The target is a HutD family protein from Vagococcus intermedius.

Target sequence: MKMGILQDYFKMNRYVEKKYIVKEEYVSTEWTGGITTELYRSPVENDPSNNQSFDFRLSTASISKKNSDFTKLAGYNRIIMSLDKPLVLDHPETSKAKKIHLKPLEAYFFSGDIETRSYGLCQDINLIYKKEINAKMVVIKNSDVKIITDKDSIHLIYAIKSSKITINYKNKSVEDLMIYSGDTVVLEIGMTINYFSIHANSLLILSELSKNQ

Starting binder sequence: KTLNERFVENAMEVDDLTLEYIEKYGKLSKEFKEKRNEVMKLVKKYVKLFAKYDFMTLGDLRGDPEEIEEVEEQMEDVLEEMKEIIEEMKELLQ

This is the structural model for those sequences.
């Protein structure tokens, strides 16, 4: 039974509805086909005594091999988008004759349960999430957009170019926030945040996740 | 025993020493609290390494085996540092 110092540590890591993550704080790892950089994960820190996996994770990757195999992740779904160059995918088990051709900034959903191979060199962004979670990923480009949802939702905002947002709180207070290029912001709509707006002169990737629990 | 099991055992030993100190002296001294805070910094370090380890072993693309081994070695180093502070805490009970 956990008592004392670990309990004190994890109680201090209370959840915060708003988090700004500077790119210098990201964790990166090299693999045989490139470099993957973790932008955000939930839970942020797993309790090692429980050996729990993540609920969702957002990452970018620099792919430096023409052909790469994605890790199968049973129980997860994935959304991928190339940030710069065309990306071709296939699922050898199910669609040998049908390759998926993605333009830059085109989101593609697939199950983590199936074999997936990529073709092409690119920078991508990848959301991995448990199947119980609903998710979508969209590009916001040079448009004034209001983001409001009917239910509690988590928004992961990755800035390709420095972008401005305005956060509107339920108590009617308003906060302007600049998201600098390469940084990530996490916003949860539902408790104190009512909605937020993305200003024109923006280029960002917005990932929206809704809990079923 | 796995690295995580050793980590939990080290944490439990800190808790046992903390209770023993309070039982013997009535409250924690400044020096004992400082050692416990040093352990808390190591707890933070270990948890961050474990998150990195989890990222590389359950991540979206295959992690480099050599990099995974390096993270495991760093986790083991943290466990040894925790043991060193635990021994210092035992000395404060003298």
């Amino acid at each position: 039974m956990k008592m004392g110092i670990l309990q004190d540590y994890f109680k201090m890591n209370r959840y915060v509805e708003k988090k700004y993550i500077v790119k210098e704080e990201y964790v990166s790892t090299e693999w045989t086909g490139g470099i993957t950089t973790e932008l955000y994960r939930s839970p942020v820190e797993n309790d090692p005594s429980n050996n729990q996996s993540f609920d969702f994770r957002l990452s970018t990757a620099s792919i430096s091999k023409k052909n790469s195999d994605f890790t199968k992740l049973a129980g997860y779904n994935r959304i991928i988008m190339s940030l710069d160059k065309p990306l071709v995918l296939d699922h050898p088990e199910t669609s040998k004759a049908k390759k998926i051709h993605l333009k830059p900034l085109e989101a593609y959903f697939f199950s983590g349960d199936i074999e997936t191979r990529s073709y092409g060199l690119c920078q991508d962004i990848n959301l991995i999430y448990k199947k119980e979670i609903n998710a979508k990923m969209v590009v916001i480009k040079n448009s004034d957009v209001k983001i409001i949802t009917d239910k509690d939702s988590i928004h992961l905002i990755y800035a390709i170019k420095s972008s401005k947002i305005t956060i509107n709180y339920k108590n009617k207070s308003v906060e302007d926030l600049m998201i600098y290029s390469g940084d990530t912001v996490v916003l949860e709509i539902g408790m104190t945040i009512n909605y937020f707006s993305i200003h024109a002169n923006s280029l960002l990737i917005l990932s929206e996740l809704s809990k079923n629990q | 025993k796995t690295l995580n099991e050793r980590f939990v055992e080290n944490a439990m030993e800190v808790d046992d020493l903390t209770l023993e100190y309070i039982e013997k002296y009535g409250k924690l001294s400044k020096e004992f609290k400082e050692k416990r805070n040093e352990v808390m910094k190591l707890v933070k370090k270990y948890v961050k390494l474990f998150a990195k380890y989890d990222f590389m072993t359950l991540g979206d693309l295959r992690g480099d085996p050599e990099e995974i081994e390096e993270v495991e070695e760093q986790m083991e180093d943290v466990l040894e540092e925790m043991k060193e502070i635990i021994e210092e805490m035992k000395e404060l009970l003298q």

Every structure and outcome here is a computed prediction, untested by experiment.

What do arginine in place of the binder's Ala11, threonine in place of Asp15 and isoleucine in place of Leu61 mean for target engagement? Probably weaker engagement. Originally, these residues touch the target's Leu6, Gly4 and Trp31 respectively, and Asp15 hydrogen-bonds to the backbone of target Ile5. The variant has no reliable placement, so the cause is unclear.

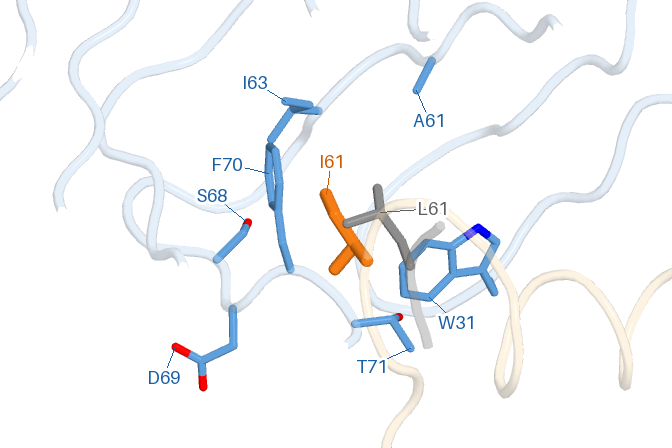
Isoleucine in place of Leu61 near target Trp31 and Phe70, with the old side chain gray, the new one orange and target residues blue. In every panel, a dashed line is a polar contact in that particular model; the text counts only contacts that most of the models share.

Are tyrosine in place of Asp54 and tryptophan in place of Leu58 deleterious to binding? Yes, by prediction. Asp54 forms a salt bridge with target Arg41, which neutral tyrosine cannot keep, while Leu58 only grazes the target. The new contacts are too uncertain to blame either swap.

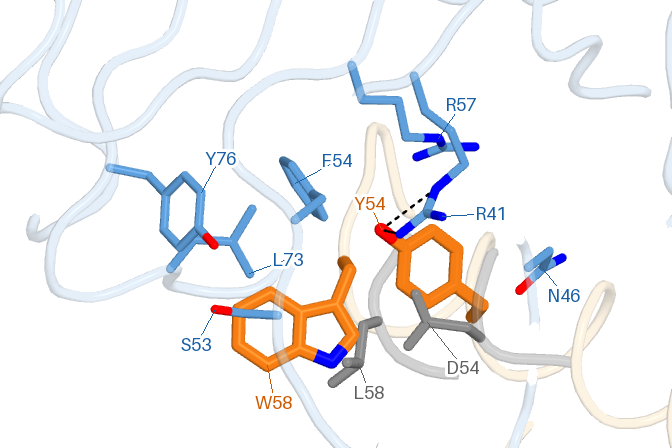
Tyrosine in place of Asp54 and tryptophan in place of Leu58, near target Arg41, Asn46 and Leu73.

What happens with methionine in place of Phe50, glycine in place of Phe55 and tryptophan in place of Leu58? Predicted binding decreases. Phe50 rests on target Asn46 and Pro48, and Phe55 on target Thr29, Thr36, Glu38 and Arg57. Glycine removes that second ring and tends to destabilize helices, but with no dependable complex this explanation is tentative.

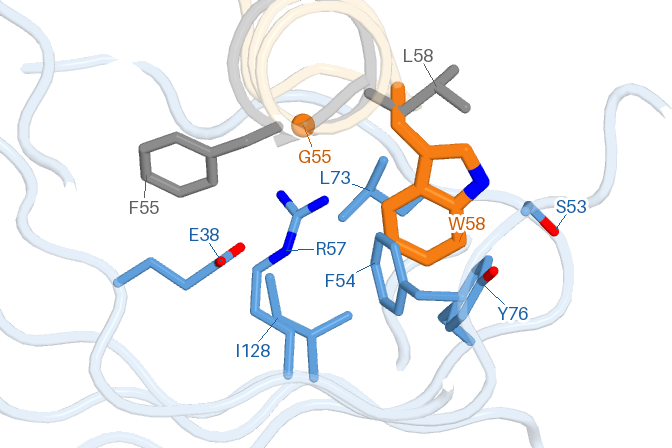
Tryptophan in place of Leu58 and glycine in place of Phe55, overlaid on the earlier pose near target Glu38, Arg57 and Leu73.

With arginine in place of Leu61, is binding tighter, looser or the same? Tighter in the model, and this becomes the current lead. Leucine touches only target Trp31. Arginine keeps that contact, adds target Phe70 and hydrogen-bonds to target Ser68 and Ser118. Its long stem and polar tip seem to suit a site mixing aromatic rings with hydroxyls.

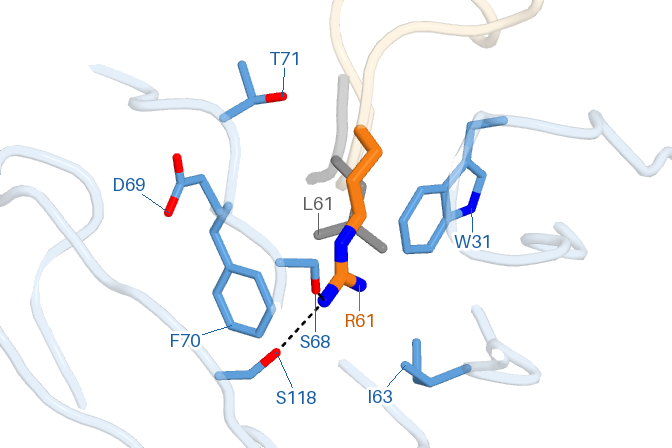
Arginine in place of Leu61, among target Trp31, Ser68, Phe70 and Ser118.

How do glutamate in place of Ala51 and tyrosine in place of Gly59 affect engagement? They probably weaken it. Both original residues bond through their backbones, Ala51 to target Arg41 and Gly59 to target Thr71. The variant cannot be placed reliably, so contacts offer no explanation.

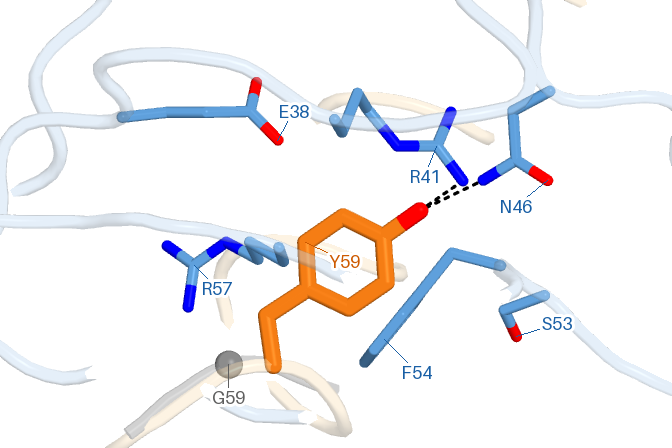
Tyrosine in place of Gly59, with target Ser53, Phe54 and Arg57.

Is methionine in place of each of Ala51, Phe55 and Leu58 deleterious? No, it is predicted to be advantageous, and all three join the current lead. Met51 reaches target Glu45, and Met58 settles against target Leu73, which leucine only brushed. Met55 keeps most of the ring's contacts, trading target Arg57 for Thr37. Flexible side chains may fit this surface better, though the credit cannot be divided.

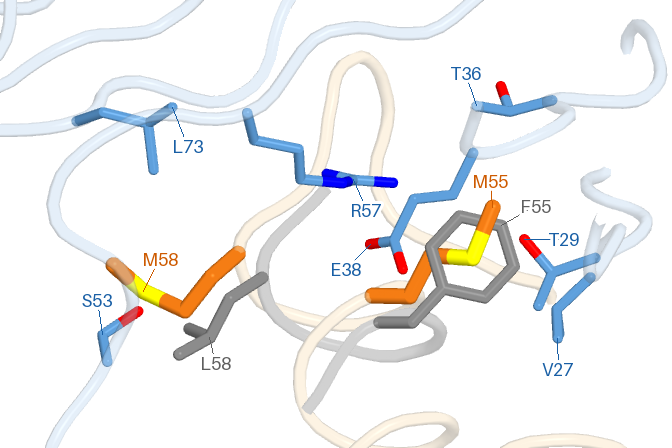
Methionine in place of Phe55 and Leu58, near target Val27, Thr29, Glu38 and Leu73.

Suppose we introduce proline in place of Gly63: what happens? Modelled binding decreases. Neither residue does more than skim target Trp31, but Met55 loses target Ser28, Thr29 and Thr36, while Met58 and Gly59 gain contacts. Rigid proline may reshape the binder's loop and shift its neighbours.

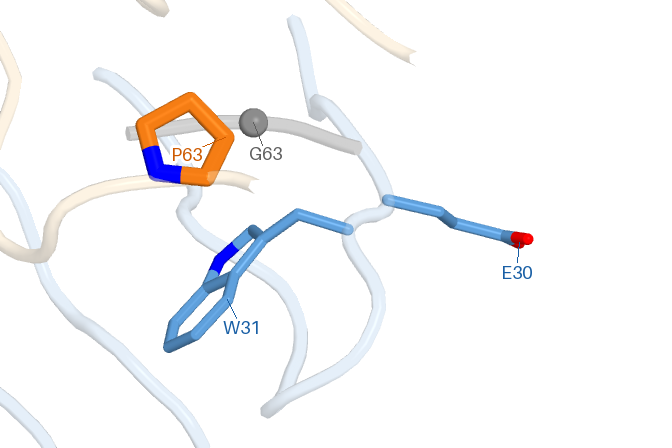
Proline in place of Gly63, beside target Glu30 and Trp31.

What is the verdict on leucine in place of Phe7, lysine in place of Phe50 and serine in place of Gly59? Much looser predicted binding. Leu7 keeps target Pro48 but loses Leu6, and Lys50 finds no stable partner where the ring covered target Asn46 and Pro48. Ser59 retains the backbone bond to target Thr71. Lost aromatic packing is a plausible cause.

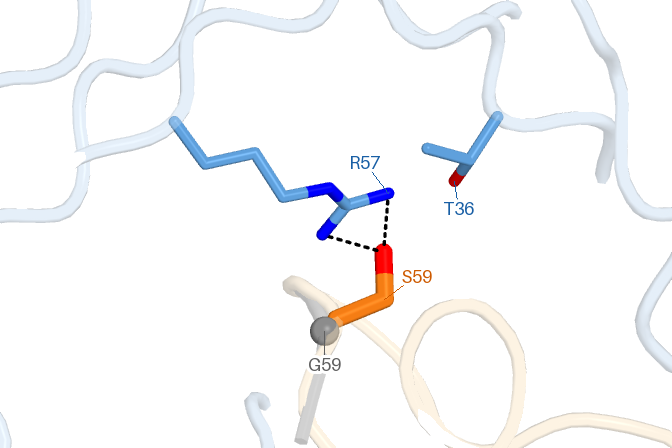
Serine in place of Gly59, with target Thr36 and Arg57.

What does aspartate in place of Glu67 do to engagement? Probably nothing, and the current lead stands. Glu67 lies near the like-charged target Glu30, which the shorter aspartate scarcely reaches. Easing that repulsion apparently matters little.

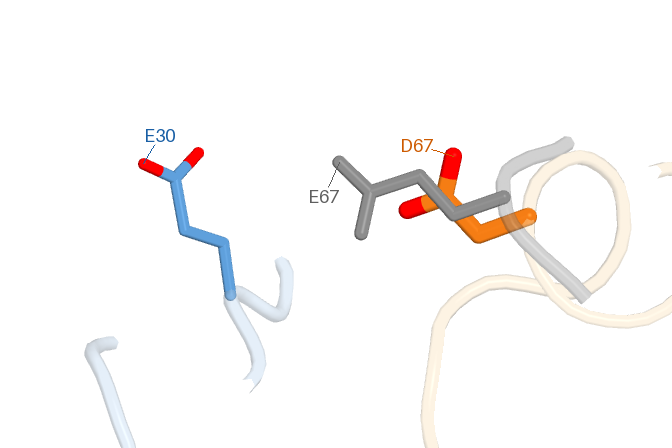
Aspartate in place of Glu67, near target Glu30.

Do glutamine in place of Phe7 and glutamate in place of Met51 harm binding? Yes, severely, the model predicts. Polar Gln7 hardly meets target Leu6 and Pro48, both covered by phenylalanine. Glu51 gives up methionine's packing on target Glu45, perhaps because like charges repel. Either swap could be responsible.

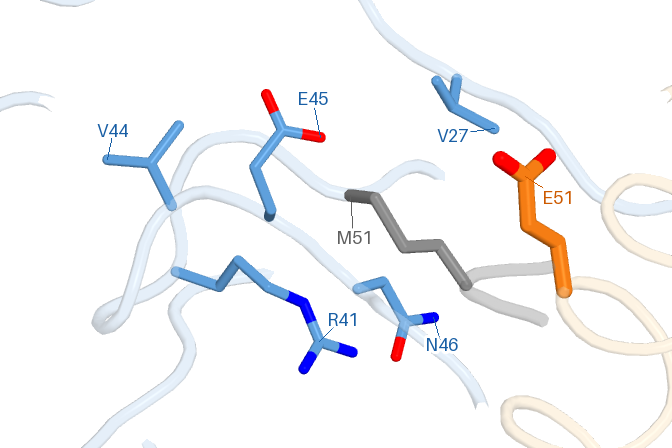
Glutamate in place of Met51, near target Val27, Arg41, Glu45 and Asn46.

What happens to binding with asparagine in place of Met40? It is expected to fall sharply. Methionine spans Ile5, Asp8 and Tyr9 on a target helix, whereas short, polar asparagine only grazes Ile5. The binder's Arg36 also loses its packing on Ile5 and its salt bridge with Asp8. This lone swap suggests that Met40 anchors the patch.

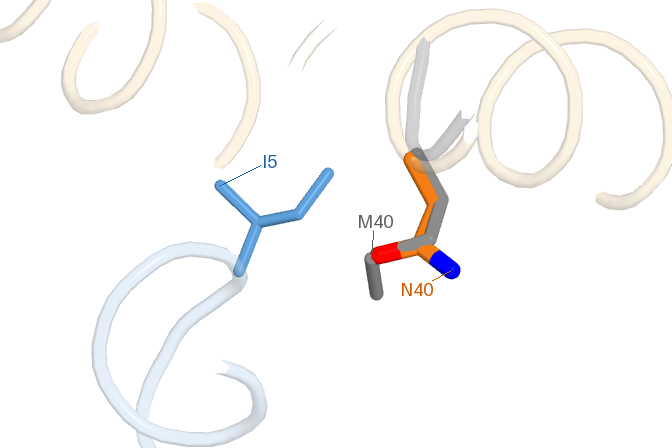
Asparagine in place of Met40 near target Ile5, with the old binder overlaid on the new pose.

Tyrosine in place of Phe50 with glutamine in place of Asp54: tighter, looser or the same? Predicted tighter, and both enter the current lead. Tyrosine preserves the packing on target Asn46 and Pro48 and, now bearing a hydroxyl, bonds to the backbone of target Asn51 and Gln52. Gln54 exchanges the salt bridge with target Arg41 for a hydrogen bond, and bonds to the Gln52 backbone instead of target Asn46 and Ser53. Together they appear to grip this loop's exposed backbone better.

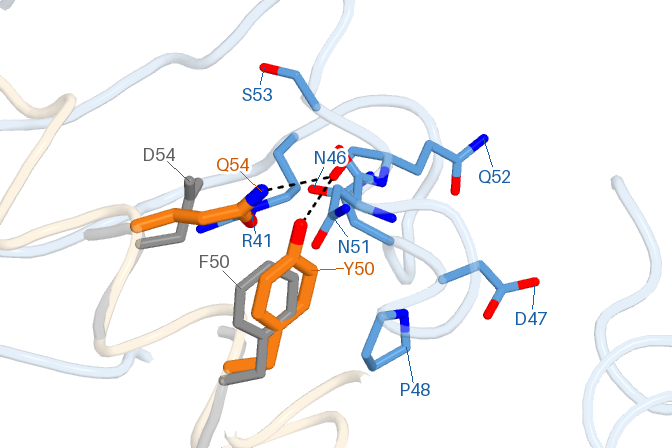
Tyrosine in place of Phe50 and glutamine in place of Asp54, near target Arg41, Pro48, Asn51 and Gln52.

How does engagement respond to leucine in place of Met56 and aspartate in place of Glu67? Probably no change, so neither is kept. Leucine lies against target Thr29 just as methionine does, and aspartate again sits almost clear of target Glu30. Both positions seem to tolerate conservative swaps.

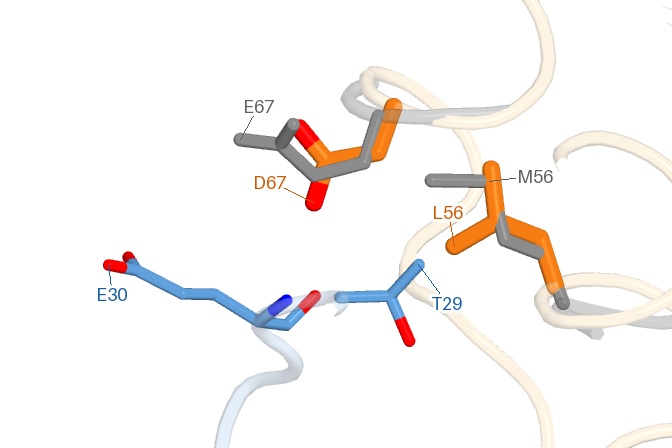
Leucine in place of Met56 and aspartate in place of Glu67, beside target Thr29 and Glu30.

Is glycine in place of Ala11 deleterious? Yes, in the prediction. Alanine's methyl group rests on target Leu6, while glycine makes only faint contact with target Ile5 and Leu6. The loss may reflect both the missing methyl and a less stable binder helix.

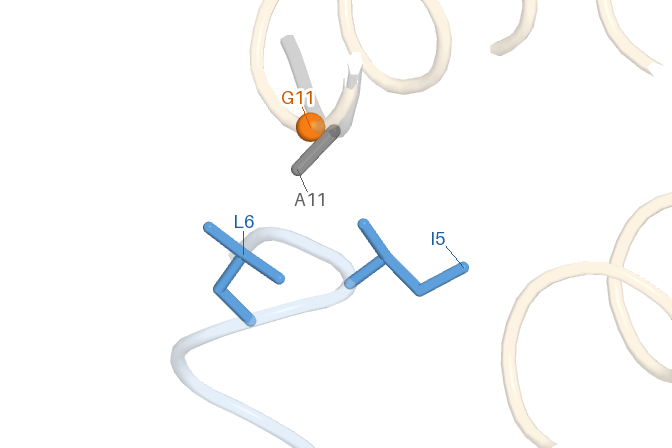
Glycine in place of Ala11, near target Ile5 and Leu6.

Suppose we introduce valine in place of Ala11, tyrosine in place of Gly59 and glutamine in place of Arg61: what follows? Computed binding decreases. Val11 adds target Ile5, and Tyr59 meets target Ser53 and Phe54 instead of Thr71. Gln61 keeps only target Trp31, losing Phe70, both serine bonds and the salt bridge arginine makes with target Asp124 in the current lead. Arginine's earlier gain makes this a likely contributor.

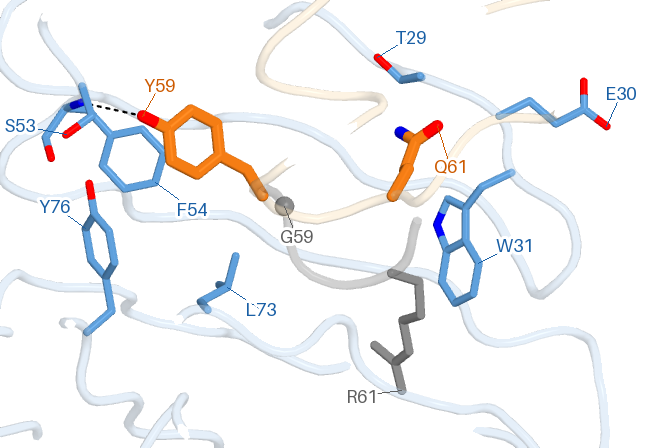
Glutamine in place of Arg61 and tyrosine in place of Gly59, with target Trp31, Ser53 and Phe54.

What is the verdict on lysine in place of Arg36, aspartate in place of Gln54 and histidine in place of Gly63? Looser, as modelled. Lys36 loses the salt bridge with target Asp8 and most contact with Ile5. Asp54 regains its salt bridge with target Arg41 but drops the Gln52 backbone bond. His63 adds contacts with target Thr29, Glu30 and Trp31, yet the gains apparently fail to offset the losses.

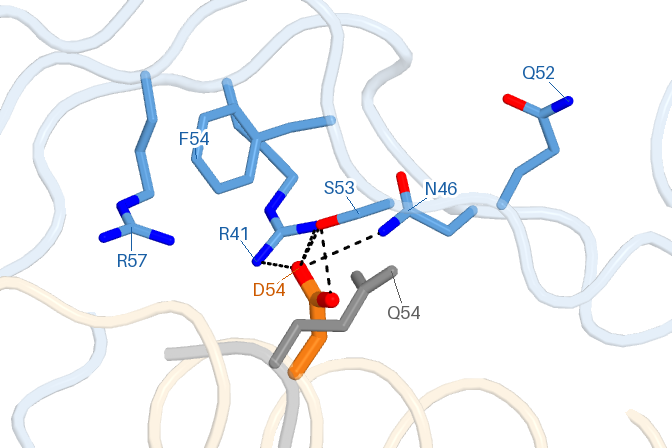
Aspartate in place of Gln54, among target Arg41, Asn46, Gln52 and Ser53.

What do isoleucine in place of Ala11, alanine in place of Val43 and threonine in place of Asp64 mean for engagement? Probably far weaker engagement. Ile11 touches target Leu6 and Gln7, while Ala43 leaves target Leu6 and Tyr9 for Phe10. Phe7, Asp15 and Arg36 also lose contacts there, suggesting that the helices have shifted. Thr64 forfeits aspartate's packing on target Trp31 and its bonds to target Thr32. No single swap can be blamed.

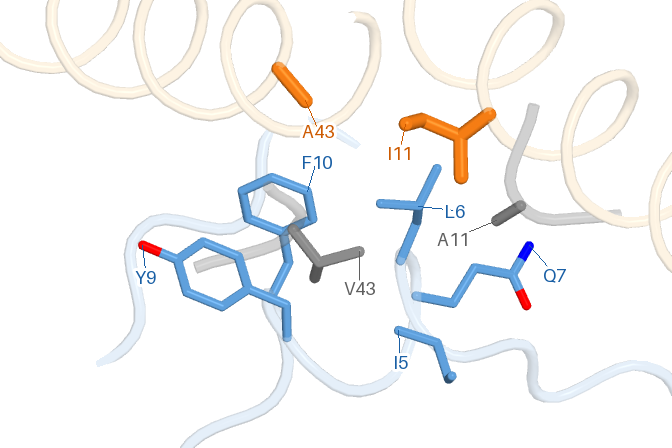
Isoleucine in place of Ala11 and alanine in place of Val43, near target Leu6, Gln7, Tyr9 and Phe10.

The best design overall carries Tyr50, Met51, Gln54, Met55, Met58 and Arg61. It is predicted to bind far better than the start, with a confidently modelled interface.

Final binder sequence: KTLNERFVENAMEVDDLTLEYIEKYGKLSKEFKEKRNEVMKLVKKYVKLYMKYQMMTMGDRRGDPEEIEEVEEQMEDVLEEMKEIIEEMKELLQ

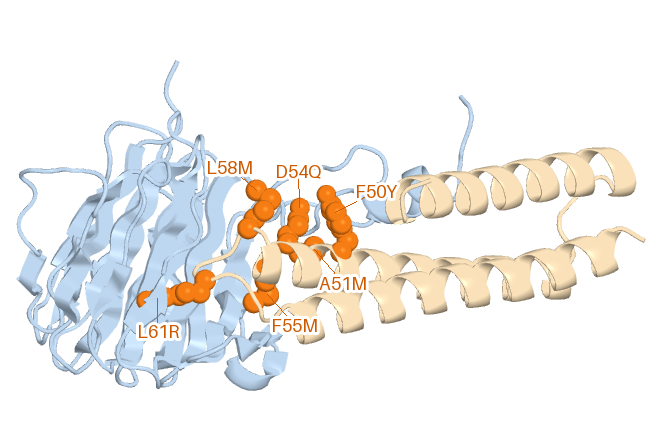
The final complex, with the target pale blue, the binder pale orange and side chains that differ from the start as orange spheres.

Against the target helix bearing Ile5, Leu6 and Tyr9, the predictions favor close nonpolar packing from the binder's Phe7, Ala11, Met40 and Val43, with Arg36 pairing with target Asp8. Single swaps support Met40 most strongly and Ala11 as well. Along the target loop around Pro48, they favor an aromatic ring at binder position 50, preferably tyrosine together with glutamine at 54, so that both reach the target's backbone. Methionines at binder positions 51, 55 and 58 are favored as a set. Position 61 is best served by arginine, which packs against target Trp31 and Phe70 while bonding to nearby serines and Asp124.

The predictions disfavor a short polar residue at binder position 40, glycine at 11 and proline at 63. Lysine at 50, glutamate at 51, tryptophan at 58, tyrosine at 59 and replacements for Phe7 also call for caution, though they appear only in combined swaps. Conservative changes at 56 and 67 make little predicted difference.